Mutating a minibinder against a P-loop NTPase

The target is a P-loop NTPase from a Rhodothermales bacterium.

Target sequence: MFDVDPHDAGVVTVVSGKGGVGKSVVAVNLAVSLAREGRRIALIDADAGQGSCAYLLGHGSDVRLVSPDPSLDAGEALDFLESSLIQLRDWADLVLIDAPAGIGTLVRWALDRSDSGLLVLVDEPTAVADAYALVKMTWRLDPAFPFAGVVNMADSAVEAADVVERFSSLTSHFLDRKILYAGWVPFSDAMRQSVRRQVPAAATDRAMSRVFGDLAGRVRCGVFPTLAPLAMN

Starting binder, the first template: MKLDKEKFLNKVRKALRKIPEGSVFVDKDDFDVSADDSKSSFSKEEDVNKARLHGDLLIVRFTGPLSEEKIEEIAEEMYDLLKKEF

Computed backbone of the complex, before any changes:
């Protein structure tokens, strides 16, 4: 005879400062990996521009995807997203929001509703500069807001950790805060083919399933490794 | 925060002299200077030896010891970009 409270899912927004860094691909594969653990996962596609989460996700997933109709204006899209989030938090174990690139109204809305941000980084100066602006904007409004960085298209774990460490040195110097390290996603033909075939690599490729499984574990638990040298001889 | 040209230029000069290669950053709202000697981070080649503003950061990437003439050129470029933000 147990009192069952309404479930109010945690919310994680997947962000990037710049388009073209693979943010939506990371978000979709993360959602798939979490759902394959048996969790109720909602994915909100707030990125009305390029790269559709529906296209990337395909048909064979247990992820509940919500996208605004592309014909909605900005205010209508925001109202739809707000209503969807309220309903999805009641159903899901975790809600992921794939936010638009940049620092516009929709990404601000998403971060304001989120417990944490997963920042997708690549080792590219303009992507890093745009990610810096996003983090700066967010911390001006909420100085305690937690970000964790995932480095996409990295050549090694050591390179990826270095990208996050250097980004954190920059934010520590100017903004008095660091981001956490969530992990990395390698260059992979399986990831490239998954986009073409509309079947997420986290569901079909053994290596990518392990990569996104590790990321999913960190995101779900909120436990991120300390940034230490990862040189393994 | 008030921008003092001579003080800003000196900070940039010092940062460029401090490391043989790497990157120098300025936040457009802070005017302090950060130097990063990593070869792997922010290592794209299109912005070598040229100052640019992207988002909230002024950035220069350089690949070797700079002459004093080039240091002065870069520092002036960074100041000019920063001044345009006001």
């Amino acid at each position: 005879m147990f009192d069952v409270d309404p479930h109010d899912a945690g919310v994680v927004t997947v962000v990037s400062g710049k388009g073209g860094v693979g943010k939506s691909v990371v978000a979709v594969n993360l959602a798939v990996s979490l759902a394959r653990e048996g969790r109720r996962i909602a994915l909100i596609d707030a990125d009305a521009g390029q790269g559709s989460c529906a296209y990337l996700l395909g048909h064979g997933s247990d992820v509940r995807l919500v996208s605004p109709d592309p014909s909605l204006d900005a205010g209508e899209a925001l109202d739809f997203l707000e209503s969807s989030l309220i309903q999805l938090r009641d159903w899901a174990d975790l809600v992921l929001i794939d936010a638009p690139a940049g620092i516009g109204t929709l990404v601000r809305w998403a971060l304001d509703r989120s417990d944490s941000g997963l920042l997708v980084l690549v080792d590219e100066p303009t992507a890093v500069a745009d990610a810096y602006a996003l983090v700066k904007m967010t911390w001006r409004l909420d100085p305690a807001f937690p970000f964790a960085g995932v480095v996409n298209m990295a050549d090694s774990a050591v390179e990826a950790a270095d990208v996050v460490e250097r980004f954190s040195s920059l934010t520590s110097h100017f903004l008095d805060r660091k981001i956490l390290y969530a992990g990395w996603v390698p260059f992979s033909d399986a990831m490239r083919q998954s986009v073409r075939r509309q079947v997420p690599a986290a569901a079909t490729d053994r290596a990518m399933s392990r990569v996104f499984g590790d990321l999913a574990g960190r995101v779900r638990c909120g436990v991120f490794p300390t940034l230490a040298p990862l040189a393994m001889n | 925060m008030k921008l003092d040209k001579e003080k800003f230029l000196n900070k940039v000069r010092k940062a460029l002299r401090k490391i043989p290669e790497g990157s120098v950053f300025v936040d457009k709202d802070d005017f302090d200077v950060s130097a990063d000697d990593s070869k792997s981070s922010f290592s794209k080649e299109e912005d070598v030896n040229k100052a640019r503003l992207h988002g909230d950061l002024l950035i220069v990437r350089f690949t070797g010891p700079l002459s004093e003439e080039k240091i002065e050129e870069i520092a002036e470029e960074m100041y000019d970009l920063l001044k345009k933000e006001f």

All structures and binding effects here are predicted by computer, not measured in a lab.

Q: What happens with F25→I and E46→N in the binder?

A: The pair is predicted to be damaging, so the template stays. On the first strand, I25 keeps the phenylalanine's contact with target L170 and also reaches F174. Loop position 46 has no lasting contact before or after. These contacts don't explain the setback.

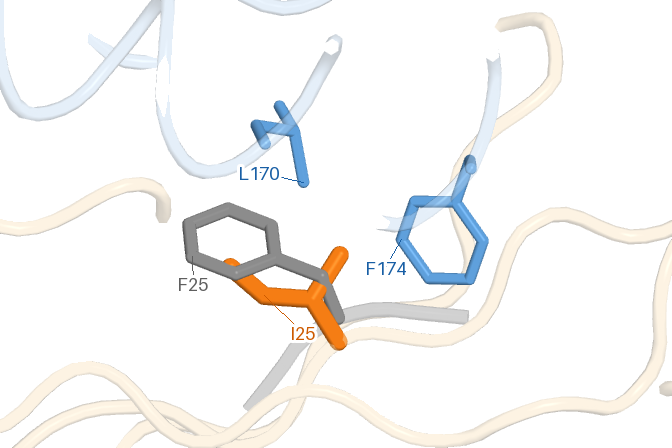
F25→I beside target L170 and F174, with the old side chain in gray, the new one in orange and target residues in blue. Throughout, dashed lines are the polar contacts of just the one model drawn; only those that persist from model to model count as bonds in the text.

Q: How about F42→I with L57→K?

A: This design is predicted to be severely damaging and is dropped. In the template, loop residue F42 rests against target V128 and R166, while L57, on the fourth strand, sits on target A129 and Y132. The mutant cannot be placed on the target with confidence. Burying a charged lysine in a hydrophobic patch is a plausible cause, though the mutations came together.

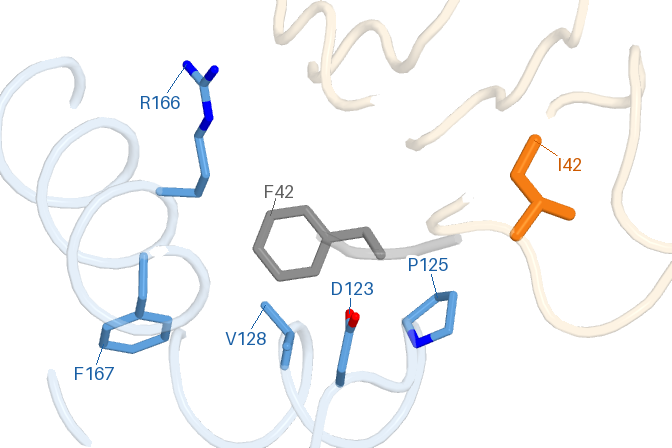
F42→I laid onto the earlier design's pose, with target D123, P125, V128, R166 and F167.

Q: What do R52→H and H54→Q do on the third strand?

A: Together they are predicted to be advantageous, and both enter the template. R52 only grazed target T126, and H52 makes no lasting contact. Q54 gives up the histidine's hydrogen bond to the T126 backbone, but still lies against target T126 and A129 and hydrogen-bonds to D130. Binder L57 also gains contact with target F174. A flexible amide may let the binder settle better, but neither mutation can claim the credit alone.

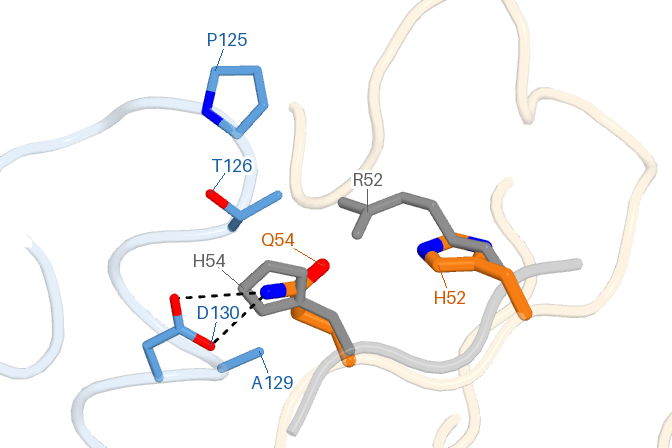
H54→Q and R52→H near target P125, T126, A129 and D130.

Q: And V33→A with S43→E?

A: The prediction is that they are damaging, and neither is kept. Position 33, on the second strand, hydrogen-bonds to target H173 through its backbone, which alanine does too. Loop residue S43 brushed target P125, while E43 has no regular partner. Elsewhere, binder S40 loses a hydrogen bond to target R166, and L57 loses target F174. Alanine favors strands less than valine does, so the harm could be indirect.

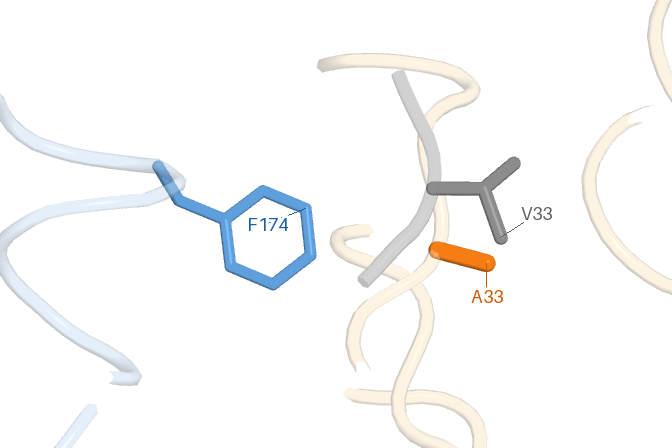
V33→A with target F174.

Q: What does S34→F do by itself?

A: It is predicted to be advantageous and joins the template. The small serine on the second strand touched target H173 and F174. Phenylalanine keeps those and extends to S169 and L170, although binder V33 loses its backbone hydrogen bond to H173. The likely gain is that a large ring covers hydrophobic helix surface that serine could not reach.

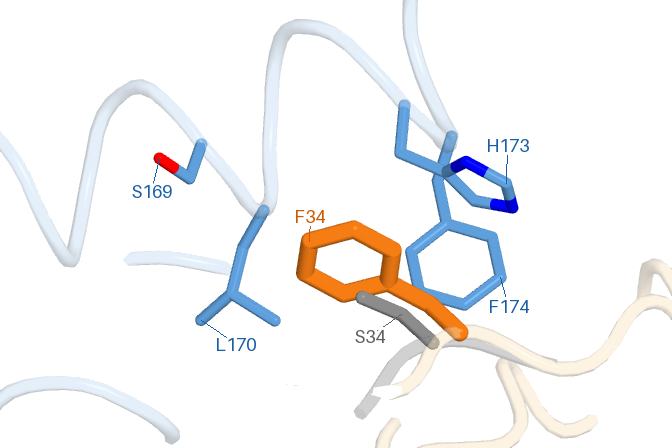
S34→F against target S169, L170, H173 and F174.

Q: What about D29→V together with D32→E?

A: These are predicted to be highly damaging, leaving the template as it is. Loop residue D29 formed salt bridges with target K136 and R140, whereas valine merely grazes K136. On the second strand, E32 trades the aspartate's hydrogen bond to target H173 for contact with F174. Binder D27 also stops resting on target Y132. Removing an acid from a positive patch probably hurts, though the lost hydrogen bond may share the blame.

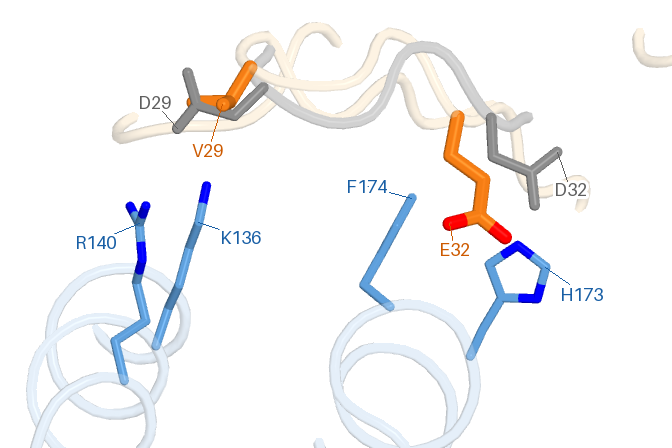
D29→V and D32→E with target K136, R140, H173 and F174.

Q: How does the binder take F34→Y and D56→E?

A: They are predicted to be tolerated, with no real gain, so the template is unchanged. Y34 covers the same target residues as phenylalanine. Loop residue E56, like aspartate, lies against target Y132, A133 and K136 and forms a salt bridge with K136. Binder S40 and F42 lose hold of target R166 at no evident cost. Keeping the ring and the charge seems to preserve what matters.

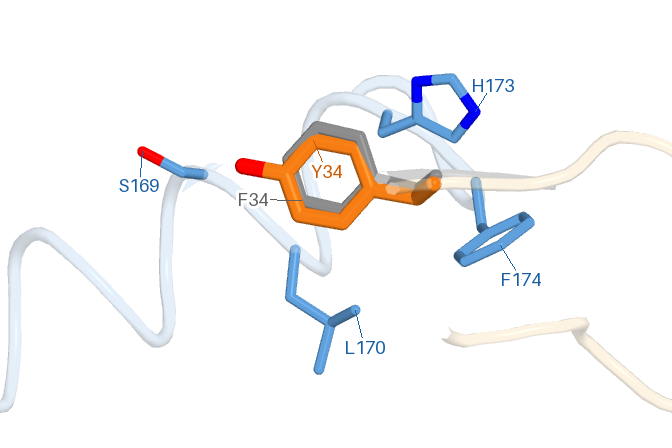
F34→Y with target S169, L170, H173 and F174.

Q: What comes of D32→Q and G55→E?

A: A damaging effect is predicted, and the design is set aside. Q32 loses the hydrogen bond to target H173 and only skims H173 and F174. In the loop after the third strand, G55 hardly touched target D130, but E55 presses a negative charge against that acid. Binder D56 also slips off target A133. Charge repulsion and the missing hydrogen bond are both reasonable suspects.

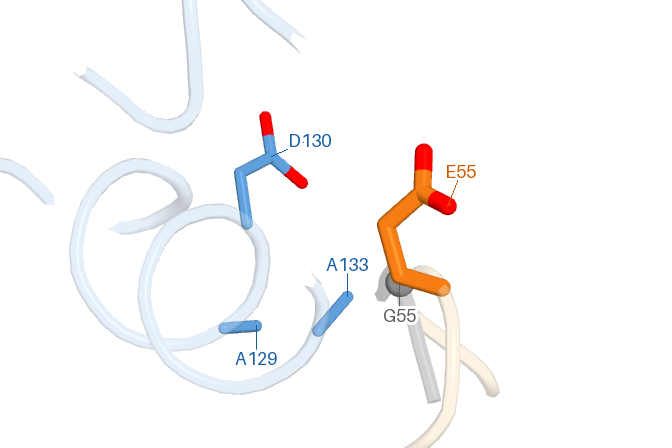
G55→E near target A129, D130 and A133.

Q: What is the effect of L57→Y alone?

A: It is predicted to be strongly damaging, so leucine stays. L57 fits against target A129, Y132 and F174. Tyrosine keeps A129 and Y132 but exchanges F174 for L170. Binder D32 picks up target F174, yet Q54 loses target T126 and its hydrogen bond to D130, and D27 no longer rests on target Y132. The ring appears too bulky for this spot, displacing the contacts around it.

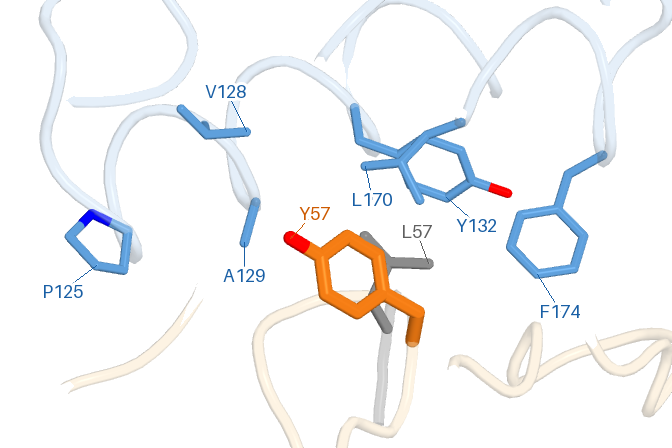
L57→Y among target P125, V128, A129, Y132, L170 and F174.

Q: How does F42→S fare?

A: This mutation is predicted to be tolerated but brings no benefit, and it is not adopted. Serine touches target P125 in place of V128 and R166. Binder S40 lets go of target R166, and L57 of target F174. The loop's ring seems dispensable, which points toward the lysine as the problem in the earlier F42→I, L57→K design.

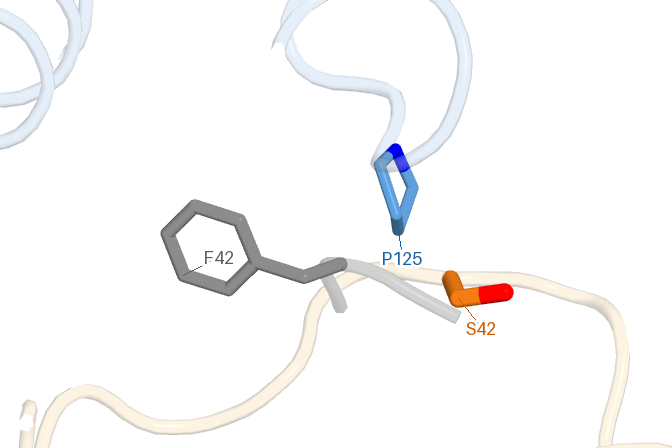
F42→S near target P125, with the old binder laid onto the new pose.

Q: What if S40→E is paired with L57→F?

A: The combination is predicted to be very damaging and is discarded. Loop residue E40 still touches target R166, but without serine's hydrogen bond. F57 keeps leucine's partners and adds target L170, while binder D32 and K44 gain target F174 and T126. However, binder D27, F34 and S38 lose their packing on target Y132, S169 and R166, respectively. The resemblance to L57→Y suggests crowding by the ring, though E40 may contribute.

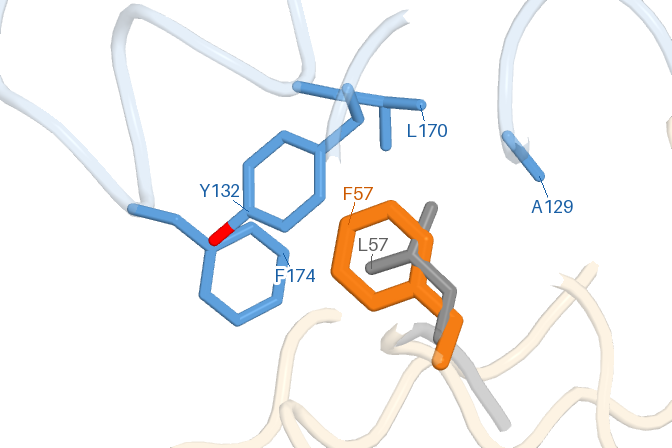
L57→F with target A129, Y132, L170 and F174.

Q: What does G55→K bring?

A: It is predicted to be tolerated, with essentially no change, and the template keeps glycine. Lysine reaches target D130 and A133 and forms a salt bridge with D130. Meanwhile, binder D56 loses target A133 and L57 loses target F174, which may cancel the benefit. Position 55 evidently has room for a side chain, so the trouble with glutamate there, if any, was more likely its charge.

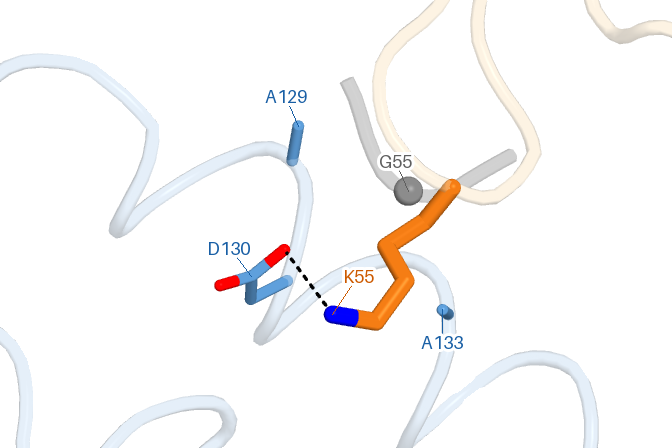
G55→K beside target A129, D130 and A133.

Q: How about F42→A with I59→V?

A: The two are predicted to be damaging and are left behind. A42 gives up target V128 and R166 and just brushes D123. On the fourth strand, I59 lightly touched target A129, and the shorter valine makes no lasting contact. Binder Q54 packs closer to target D130, but F25 loses target F174 and S40 loses target R166. Since serine was tolerated at 42, suspicion leans toward I59→V, without proof.

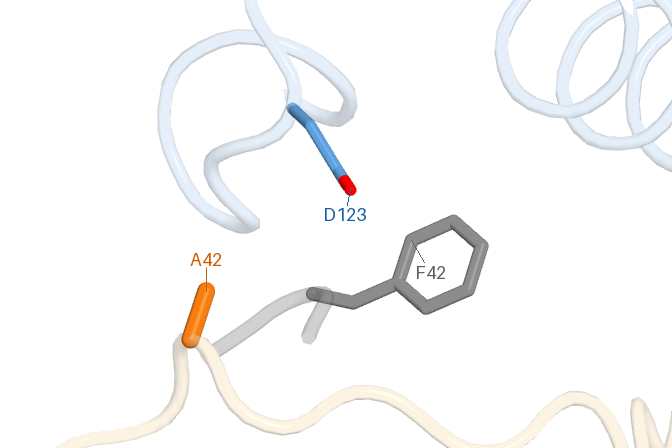
F42→A near target D123, with the old binder laid onto the new pose.

Q: What happens with D27→E and D36→M?

A: This pair is predicted to be advantageous, and the design becomes the template. On the first strand, E27 preserves the hydrogen bond to target Y132, the packing on Y132 and F174, and the salt bridge with K136. On the second, D36 was by now scarcely touching target R166, whereas methionine lies along R166 and L170. Binder F25 gains target V128 and D32 nestles against target H173 and F174, while S38 and S40 release target R166. Methionine plausibly extends the hydrophobic contact, but its share cannot be separated from that of E27.

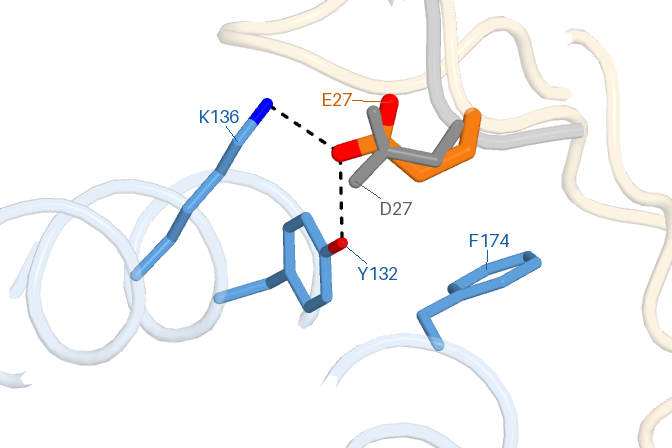
D27→E with target Y132, K136 and F174.

Q: What do F42→S and D47→L do to this template?

A: They are predicted to be tolerated, making little difference, and are not carried forward. F42 now rests on target E124, which serine only grazes. Loop position 47 has no regular target contact as either aspartate or leucine. Both seem peripheral to the interface.

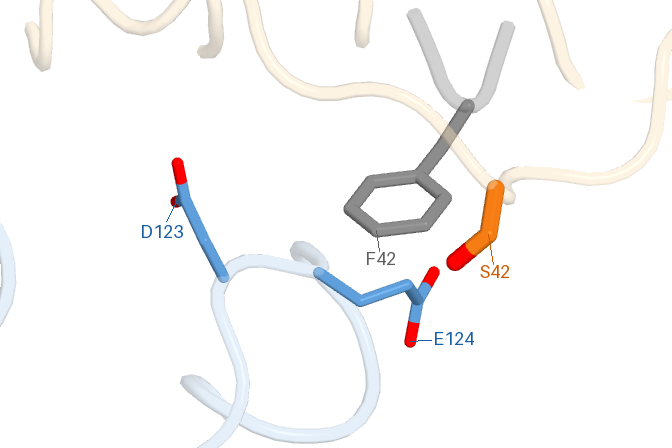
F42→S near target D123 and E124.

Q: And F42→S without a partner mutation?

A: The prediction is that it is tolerated, with no net effect, so the template holds. Serine loses the contact with target E124 and finds no steady replacement. Once again, the ring at 42 appears to add little.

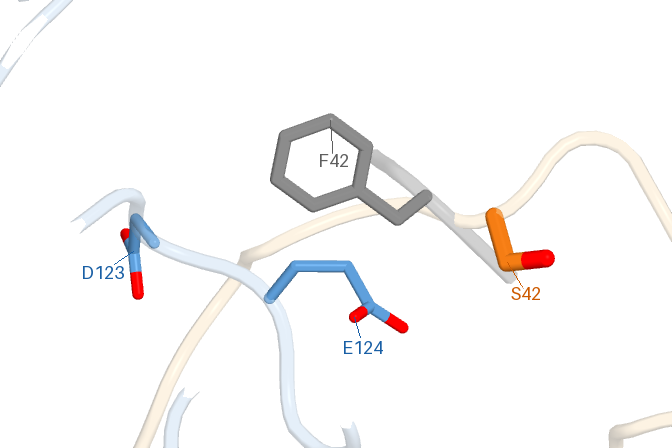
F42→S with target D123 and E124.

The best design overall carries D27→E, S34→F, D36→M, R52→H and H54→Q. It is predicted to be a large improvement on the start, with a confidently modelled interface.

Final binder: MKLDKEKFLNKVRKALRKIPEGSVFVEKDDFDVFAMDSKSSFSKEEDVNKAHLQGDLLIVRFTGPLSEEKIEEIAEEMYDLLKKEF

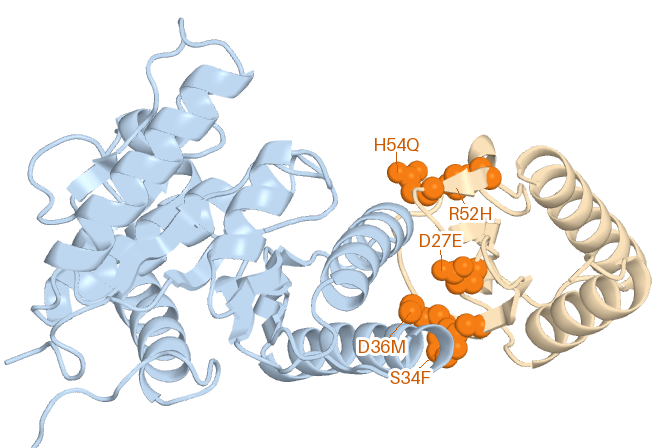
The whole final complex, with the target in pale blue, the binder in pale orange and side chains that differ from the start as orange spheres.

So what does this target want? The predictions favor hydrophobic cover for the helix surfaces around target V128, A129, Y132, L170 and F174. Binder F25, F34, M36 and L57 supply it, with I59 alongside on target P125, T126 and A129. Position 34 does well with an aromatic ring, the best-isolated gain. Position 57 favors leucine: tyrosine alone, and pairs containing phenylalanine or lysine, all fare far worse.

Around that center, the predictions favor acids at binder 27, 29 and 56 facing target K136, with D29 also reaching R140. Aspartate or glutamate appears to serve at 27 and 56. The best design also uses binder D32 and the V33 backbone to hydrogen-bond with target H173, and Q54 to do so with target D130. Position 42 can spare its ring.

The changes to avoid are bulk or charge at 57 and, on the less certain evidence of paired mutations, removing the acid at 29, replacing D32, putting an acid at 55 beside target D130, or shrinking the side chains at 25, 33 and 59.